A minibinder against Flavobacterium aldose 1-epimerase

The starting design is an 87-residue helical minibinder that sits mainly on loops of its target, aldose 1-epimerase from Flavobacterium.

Target sequence: MNITIKNDYISAALLSKGAELCGLYYKERNYIWEGNPKFWAKHAPVLFPIVGTLKNNTYTIDNQEFKLPRHGFARDYVFDIKSHASDCIVFVLQANEVTQQMYPFQFLFEISYQLIVTKLVVSYHVLNNDVTPMPFCIGGHPAFALPLDFENYSLDFQQNTSLTTFLLDNDLLSNTTKTLQLDQGKLPLNYNLFENDALVIKNIPSKSVQITENGTPFLKLDYTDFPDLGIWTKVDAPFICIEPWFGYADTPNCTGNLFEKEGIIILKPNQAFKASFEVEVL

Starting design: MEVEFTSEEMTMIFRLIMQLRGLAKRLIEAGLSAEERVRRFREKAARTGAEFVREFAEVSPEESLREAKKILKAIVEANLKRLREAR

Co-folded model of the target and the binder:
């Protein structure tokens, strides 16, 4: 189901499947990747209850094994609409018999999209309706459209001089690092950056990044609440994903117990988790 | 109460929850009356709960054990409600 919200400045398009942002429009320009299957058929999937890949696509707790697909299951399910106003929508997914086969916790997961002037605020709300502590990761995966040549773009991290990235090895996050040098806070984009898959930054030192087009900022992503960041594209693709995360893929040496997973959030019974990121079109 | 459980403690709590939920499910599937389901559940849950408390106490401080006992009570009550209401 394709849904639209708008205010006097911007509009956004959303899909009930995965509660996925699929368009963000300002002055006739779409800032969200169009989903051309030639390159990549998604737009901005939401990642829950894991980010990235578990070792063997499984986790264990007390010798019980559970399967979870890469990036979790939320992006594959149709959310219900809790509320819908002109400039705001709230989606909800509740635990059910199917989700409990993969993830035996009684969760409620809400995603809200709200337009404020030229900003889209994306908010996650996770409630633990269970009597057990609930382990999870969560994140966004927005792809931003880059209609010019990829090398016309840079990511501006402002005051940072370098970023430490962790290399992926067969979809798992190794302890091998690589330092990306920034030119006055800027990372010029080229596809060679992604020759070893996504750039993964734990404990990102910045709170926001701007995308520049021929030196002019046209989009700002504020991820203040989020400790981790993924950056990715497919070679030759006209988009860049900038992904605010709580958590990341398994390491090769992980125990497999989800409560022991590096970067995992543990949500106490009857408590809620909240986090937001903002996309501002400039 | 702001108790943070260790991973071992959370694993033990998870095991308890799954054991009791599994028991309730099997009693419903057995086609027993609501009264008989509740009676059998109470008997088995008392034994399972005592074992949980003993094992949890061996690896946990008193504050964590106190909180774990609240969880035990909550899951027993939730399953008793489920057993009374099942068709």
């Amino acid at each position: 189901m394709n849904i639209t919200i708008k205010n006097d400045y911007i509009s956004a398009a959303l899909l009930s499947k995965g509660a996925e942002l699929c368009g963000l429009y300002y002055k006739e320009r779409n800032y969200i990747w169009e989903g051309n299957p030639k390159f990549w058929a998604k737009h901005a999937p939401v990642l829950f209850p894991i980010v990235g890949t578990l070792k063997n696509n499984t986790y264990t707790i007390d010798n019980q094994e559970f399967k979870l697909p890469r990036h979790g299951f939320a992006r594959d399910y149709v959310f219900d609409i809790k509320s819908h106003a002109s400039d705001c929508i709230v989606f909800v997914l509740q635990a059910n018999e199917v989700t409990q086969q993969m993830y035996p916790f009684q969760f409620l997961f809400e995603i809200s999209y709200q337009l404020i002037v030229t900003k889209l605020v994306v908010s996650y709300h996770v409630l633990n309706n269970d009597v057990t502590p609930m382990p999870f990761c969560i994140g966004g995966h927005p792809a931003f459209a880059l209609p010019l040549d990829f090398e016309n773009y840079s990511l501006d991290f402002q005051q940072n001089t370098s970023l430490t990235t962790f290399l992926l090895d067969n979809d798992l996050l190794s302890n091998t690092t690589k330092t990306l040098q920034l030119d006055q806070g800027k990372l010029p984009l080229n596809y060679n950056l992604f020759e070893n898959d996504a750039l993964v930054i734990k404990n990102i030192p910045s709170k926001s990044v701007q995308i520049t087009e021929n030196g002019t900022p046209f989009l700002k992503l504020d991820y203040t609440d989020f400790p981790d960041l993924g950056i990715w594209t497919k070679v030759d693709a006209p988009f860049i994903c900038i992904e605010p995360w709580f958590g990341y893929a398994d390491t090769p040496n992980c125990t497999g117990n989800l409560f022991e997973k590096e970067g995992i959030i543990i949500l106490k019974p009857n408590q809620a988790f909240k986090a937001s990121f903002e996309v501002e079109v400039l | 109460m702001e108790v943070e459980f260790t991973s071992e403690e959370m694993t033990m709590i998870f095991r308890l929850i799954m054991q009791l939920r599994g028991l309730a499910k099997r009693l419903i599937e057995a086609g027993l009356s609501a009264e008989e389901r509740v009676r059998r559940f109470r008997e088995k849950a008392a034994r399972t709960g005592a074992e949980f408390v003993r094992e949890f106490a061996e690896v946990s401080p008193e504050e964590s054990l106190r909180e774990a006992k609240k969880i035990l009570k909550a899951i027993v009550e939730a399953n008793l409600k489920r057993l009374r209401e099942a068709r």

Along binder helix 1, Met10 rests against target Pro133, Phe259 and Ile266, and Phe14 against target Ile61, Phe66, Pro104 and Phe105. Binder Glu2, Arg15 and Arg21 form salt bridges with target Lys268, Asp62 and Asp130, respectively, while helix 3 leans on target Val131.

All structures and effects on binding here are computed, not measured. Each mutant is compared with the parent sequence, meaning the best design so far, and all edits are to the binder.

1. Problem: Is the Ser7Lys, Phe14Trp, Arg15His mutant expected to keep, gain or lose binding? Solution: It is likely to lose a great deal. These helix 1 positions originally supply a hydrogen bond to target Glu260, an aromatic contact and the salt bridge to target Asp62. The mutant cannot be placed reliably, and no single edit can be blamed.

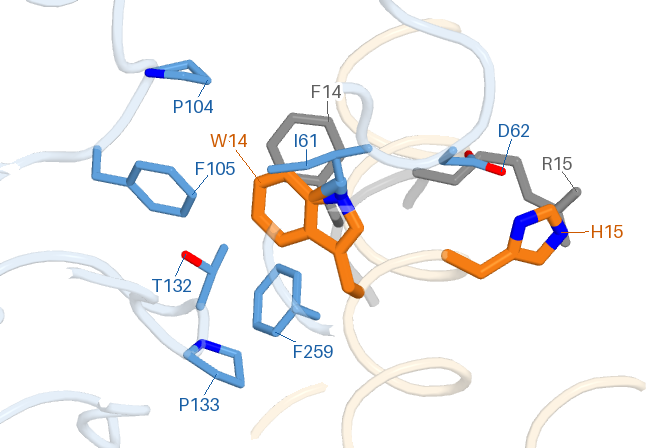
Phe14Trp and Arg15His, with old side chains gray and new ones orange, near target residues in blue, including Ile61, Asp62 and Phe105. In every panel, a dashed line is a polar contact in that particular model; a bond that most other predictions lack is treated as absent in the text.

2. Problem: The Arg15Tyr, Arg21Lys mutant binds better than the parent sequence. Agree or disagree? Solution: Disagree; it is predicted to bind far worse. No dependable binding arrangement emerges. Lysine retains the charge that pairs with target Asp130, whereas tyrosine cannot form the salt bridge to target Asp62, though either edit could be responsible.

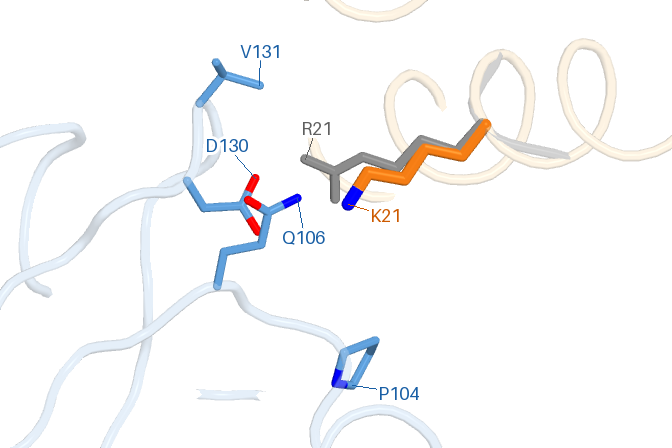
Arg21Lys, overlaid on the parent sequence's pose, near target Asp130 and Val131.

3. Problem: Is Met10Glu with Arg15His harmful or helpful? Solution: Very harmful, the prediction suggests. The mutant's position is uncertain. Glutamate would bring a charge to the target's hydrophobic Pro133, Phe259 and Ile266, and mostly neutral histidine would probably pair poorly with target Asp62.

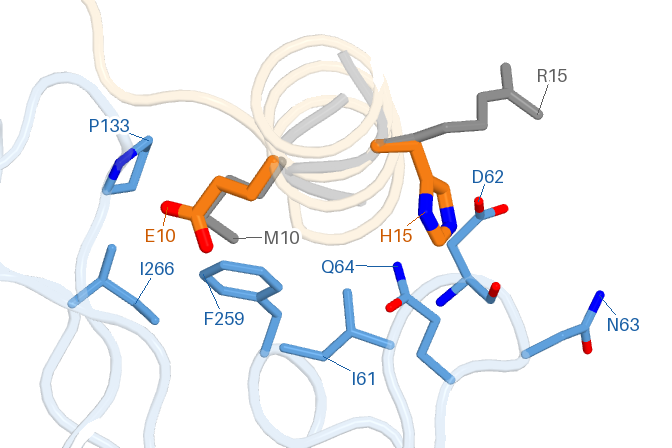
Met10Glu and Arg15His, overlaid on the parent sequence's pose, near target Asp62, Pro133 and Phe259.

4. Problem: Should Glu2Gln with Ile71Trp preserve, raise or lower binding? Solution: Binding is expected to fall sharply. Glutamine removes the loop charge that pairs with target Lys268, and tryptophan adds bulk where helix 3 only grazes target Val131. Either might explain why no convincing complex appears.

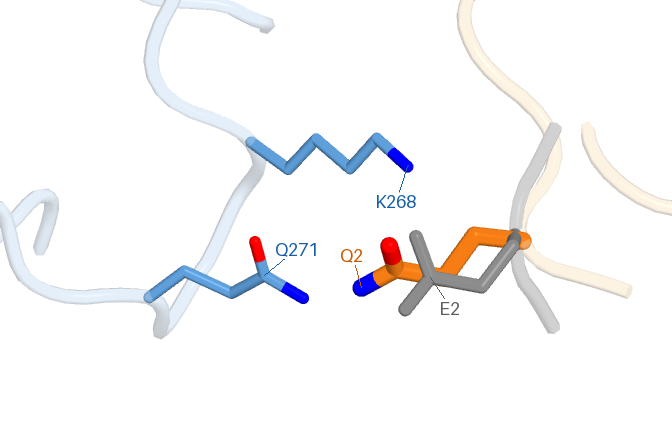
Glu2Gln, overlaid on the parent sequence's pose, near target Lys268 and Gln271.

5. Problem: Phe5Ser, Met10Val and Met18Leu together improve on the parent sequence. Agree or disagree? Solution: Disagree; modelled binding is far worse. Originally, binder Phe5 brushes target Pro133, Met10 covers the patch around it, and Met18 meets target Pro104. Shorter side chains may reach these surfaces poorly, but the new contacts cannot be established.

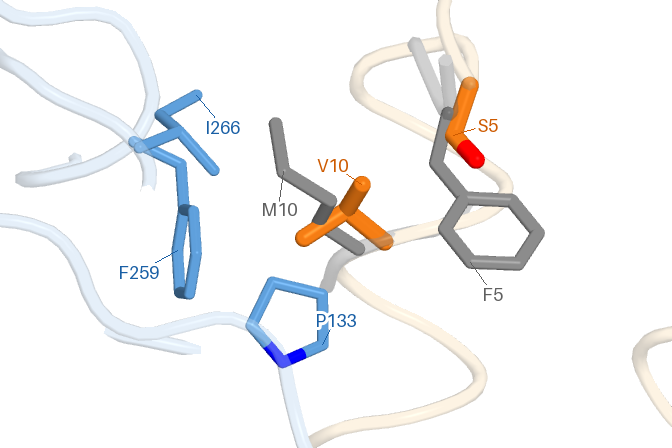
Met10Val and Phe5Ser near target Pro133, Phe259 and Ile266.

6. Problem: Is Thr11Tyr harmful or helpful? Solution: Very harmful, by prediction. Threonine in helix 1 sits against target Asp62 and hydrogen-bonds to target Asn257, while the mutant finds no settled position. This lone edit suggests that the site suits a small polar side chain better than a large ring.

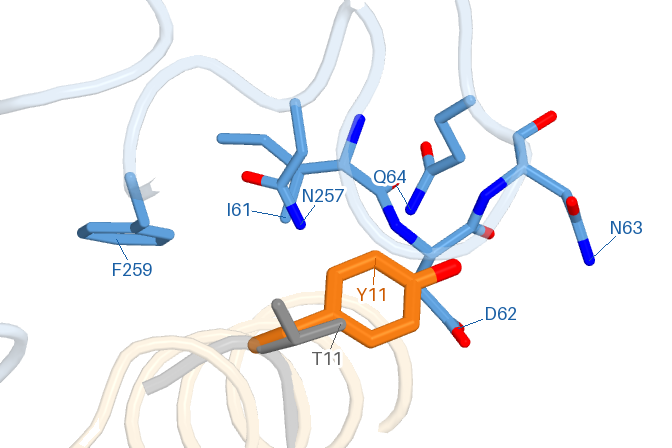
Thr11Tyr, overlaid on the parent sequence's pose, near target Asp62 and Asn257.

7. Problem: Will the Thr11Ala, Lys44Thr mutant keep, gain or lose binding? Solution: A large loss is predicted. Its placement is unreliable. Alanine lacks the hydroxyl for bonding to target Asn257, a plausible cause because binder Lys44, in helix 2, makes no lasting target contact.

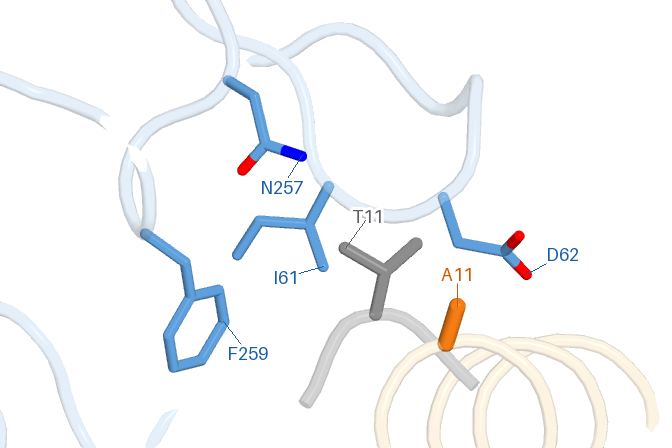
Thr11Ala near target Ile61, Asp62 and Asn257.

8. Problem: The Glu63Ala, Ser64Asn mutant is a better binder than the parent sequence. Agree or disagree? Solution: Agree; it is predicted to bind better and becomes the parent sequence. Neither helix 3 position consistently touches the target before or after, so the contacts do not explain the gain.

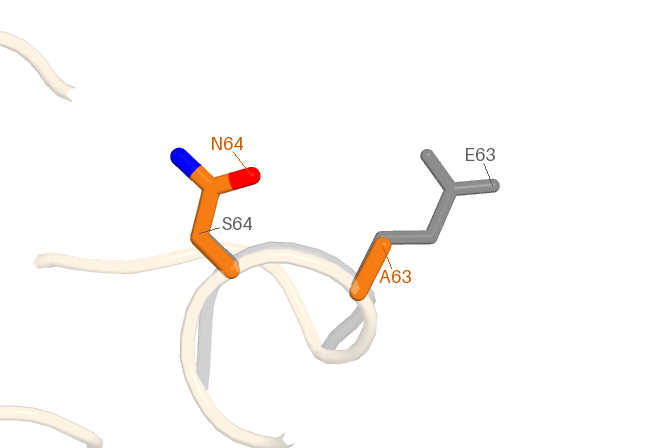
Glu63Ala and Ser64Asn, with no target residue close enough to draw.

9. Problem: Is Ile17Lys harmful or helpful? Solution: Very helpful, as modelled, and it is carried forward. Isoleucine in helix 1 simply lies against target Val131. Lysine instead forms a salt bridge with target Asp130, hydrogen-bonds to the target's Thr132 and Pro104 backbone, and rests along Thr132. Its flexible, positively charged side chain probably satisfies polar groups that isoleucine cannot. Elsewhere, binder Met18 and Ile75 gain contact with target Gln64 and Thr132, respectively, and binder Arg21 gains a hydrogen bond to target Gln100.

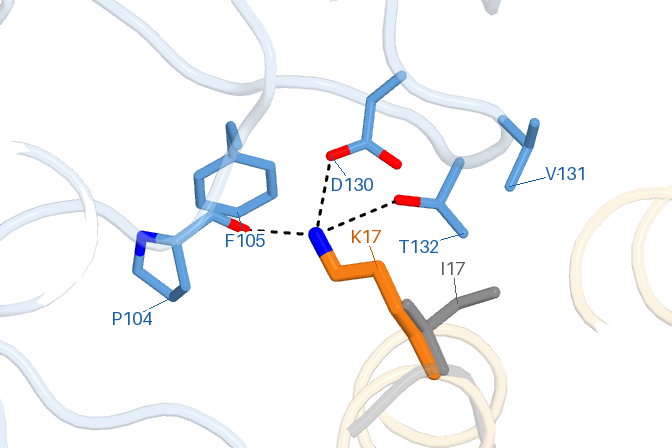
Ile17Lys near target Pro104, Asp130 and Thr132.

10. Problem: Is binding expected to hold, rise or fall with Arg15Asn and Ala74Leu? Solution: It is likely to fall steeply. Asparagine trades the salt bridge with target Asp62 for hydrogen bonds to target Asp62 and Gln64. Leucine, like alanine, touches target Val131. Binder Phe14 gains target Phe259, but binder Ile75 loses target Thr132. Lost charge pairing, crowding at helix 3, or both may be the cost.

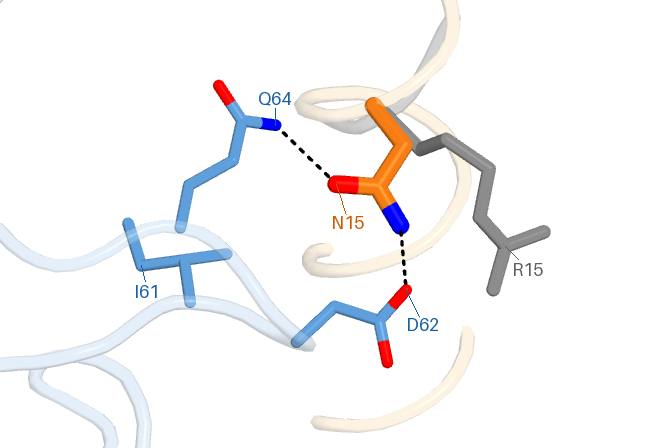
Arg15Asn near target Ile61, Asp62 and Gln64.

11. Problem: Arg15Asn with Ile75Met improves on the parent sequence. Agree or disagree? Solution: Disagree; computed binding is worse. Asparagine again hydrogen-bonds to target Asp62 without a salt bridge. Methionine keeps target Val131 but loses target Thr132, and binder Arg21 loses its bond to target Gln100. Both asparagine mutants hint that charge matters at position 15, though neither isolates it.

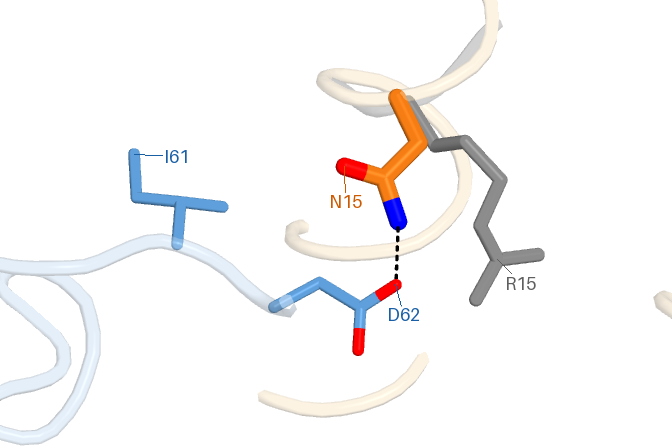
Arg15Asn near target Ile61 and Asp62.

12. Problem: Are Met10Ala, Thr11Lys and Arg15Thr together harmful or helpful? Solution: Very harmful, according to the prediction. With no trustworthy complex, the reasons are tentative: alanine may leave the target's Phe259 patch uncovered, lysine may be too long beside target Asn257, and threonine offers target Asp62 no charge.

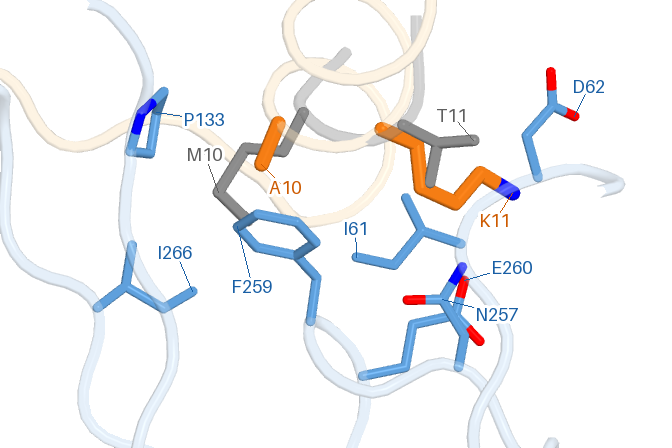
Thr11Lys and Met10Ala near target Asp62, Asn257 and Phe259.

13. Problem: Should the Met10Leu, Lys44Thr, Ala78Val mutant keep, gain or lose binding? Solution: It is expected to gain, and all three edits are carried forward. Leucine preserves the contacts with target Pro133, Phe259 and Ile266, valine gives helix 3 a new contact with target Val131, and binder Phe14 reaches target Phe259. Position 44 still has no regular target partner. A closer hydrophobic fit is plausible, but no edit earns the credit alone.

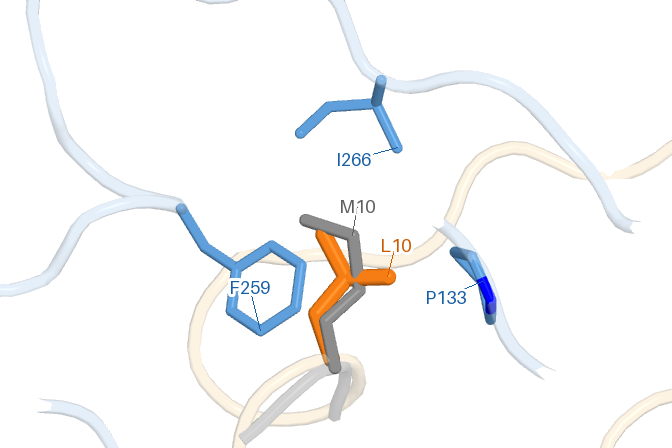
Met10Leu near target Pro133, Phe259 and Ile266.

14. Problem: Are Leu10Trp, Lys17Arg and Ala74Leu together harmful or helpful? Solution: Very harmful to predicted binding. Each enlarges a side chain already in contact, at the target's Phe259 patch, Asp130 site and Val131, respectively. Crowding is a reasonable guess, although the mutant's binding geometry is unresolved.

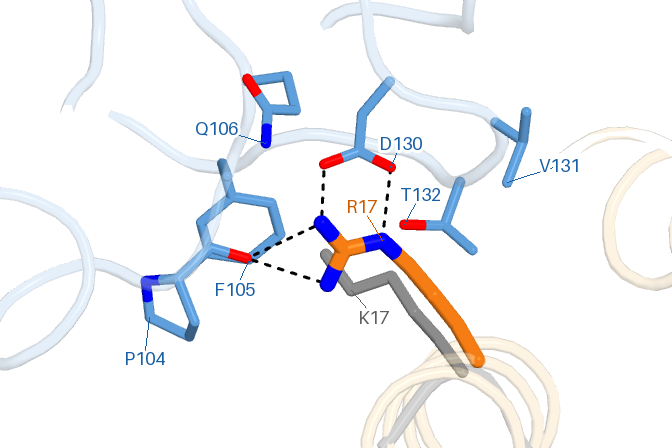
Lys17Arg near target Pro104, Asp130 and Thr132.

The best design is mutant 13, carrying Met10Leu, Ile17Lys, Lys44Thr, Glu63Ala, Ser64Asn and Ala78Val. It is predicted to bind far better than the start, with a confidently modelled interface.

Final design: MEVEFTSEELTMIFRLKMQLRGLAKRLIEAGLSAEERVRRFRETAARTGAEFVREFAEVSPEANLREAKKILKAIVEVNLKRLREAR

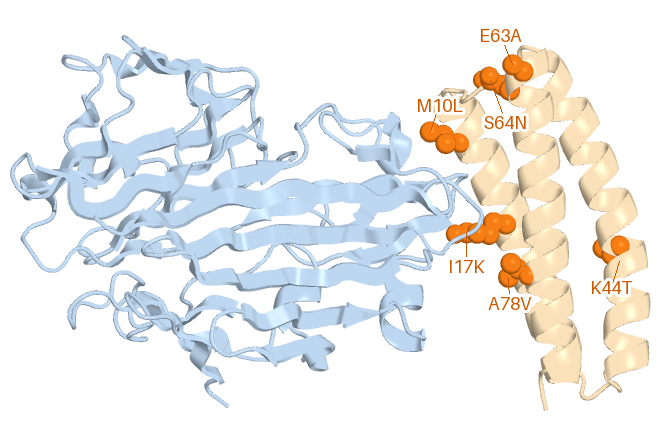
The whole final complex, with the target pale blue, the binder pale orange and side chains that differ from the start as orange spheres.

The predictions favor an interface carried by binder helix 1. The clearest preference is for lysine at 17, facing the target's Asp130, Thr132 and Pro104 backbone. They also favor a medium-sized hydrophobic residue at 10 and phenylalanine at 14 for the nonpolar surface around target Phe259, threonine at 11 for target Asn257, and arginine at 15 for target Asp62. On helix 3, compact Ala74 and Val78 meet target Val131.

Tyrosine at 11 is best avoided. On the less certain evidence of combined edits, so are other replacements of Thr11, loss of the charge at 15, charged, small or very bulky residues at 10, and extra bulk at 14, 71 or 74.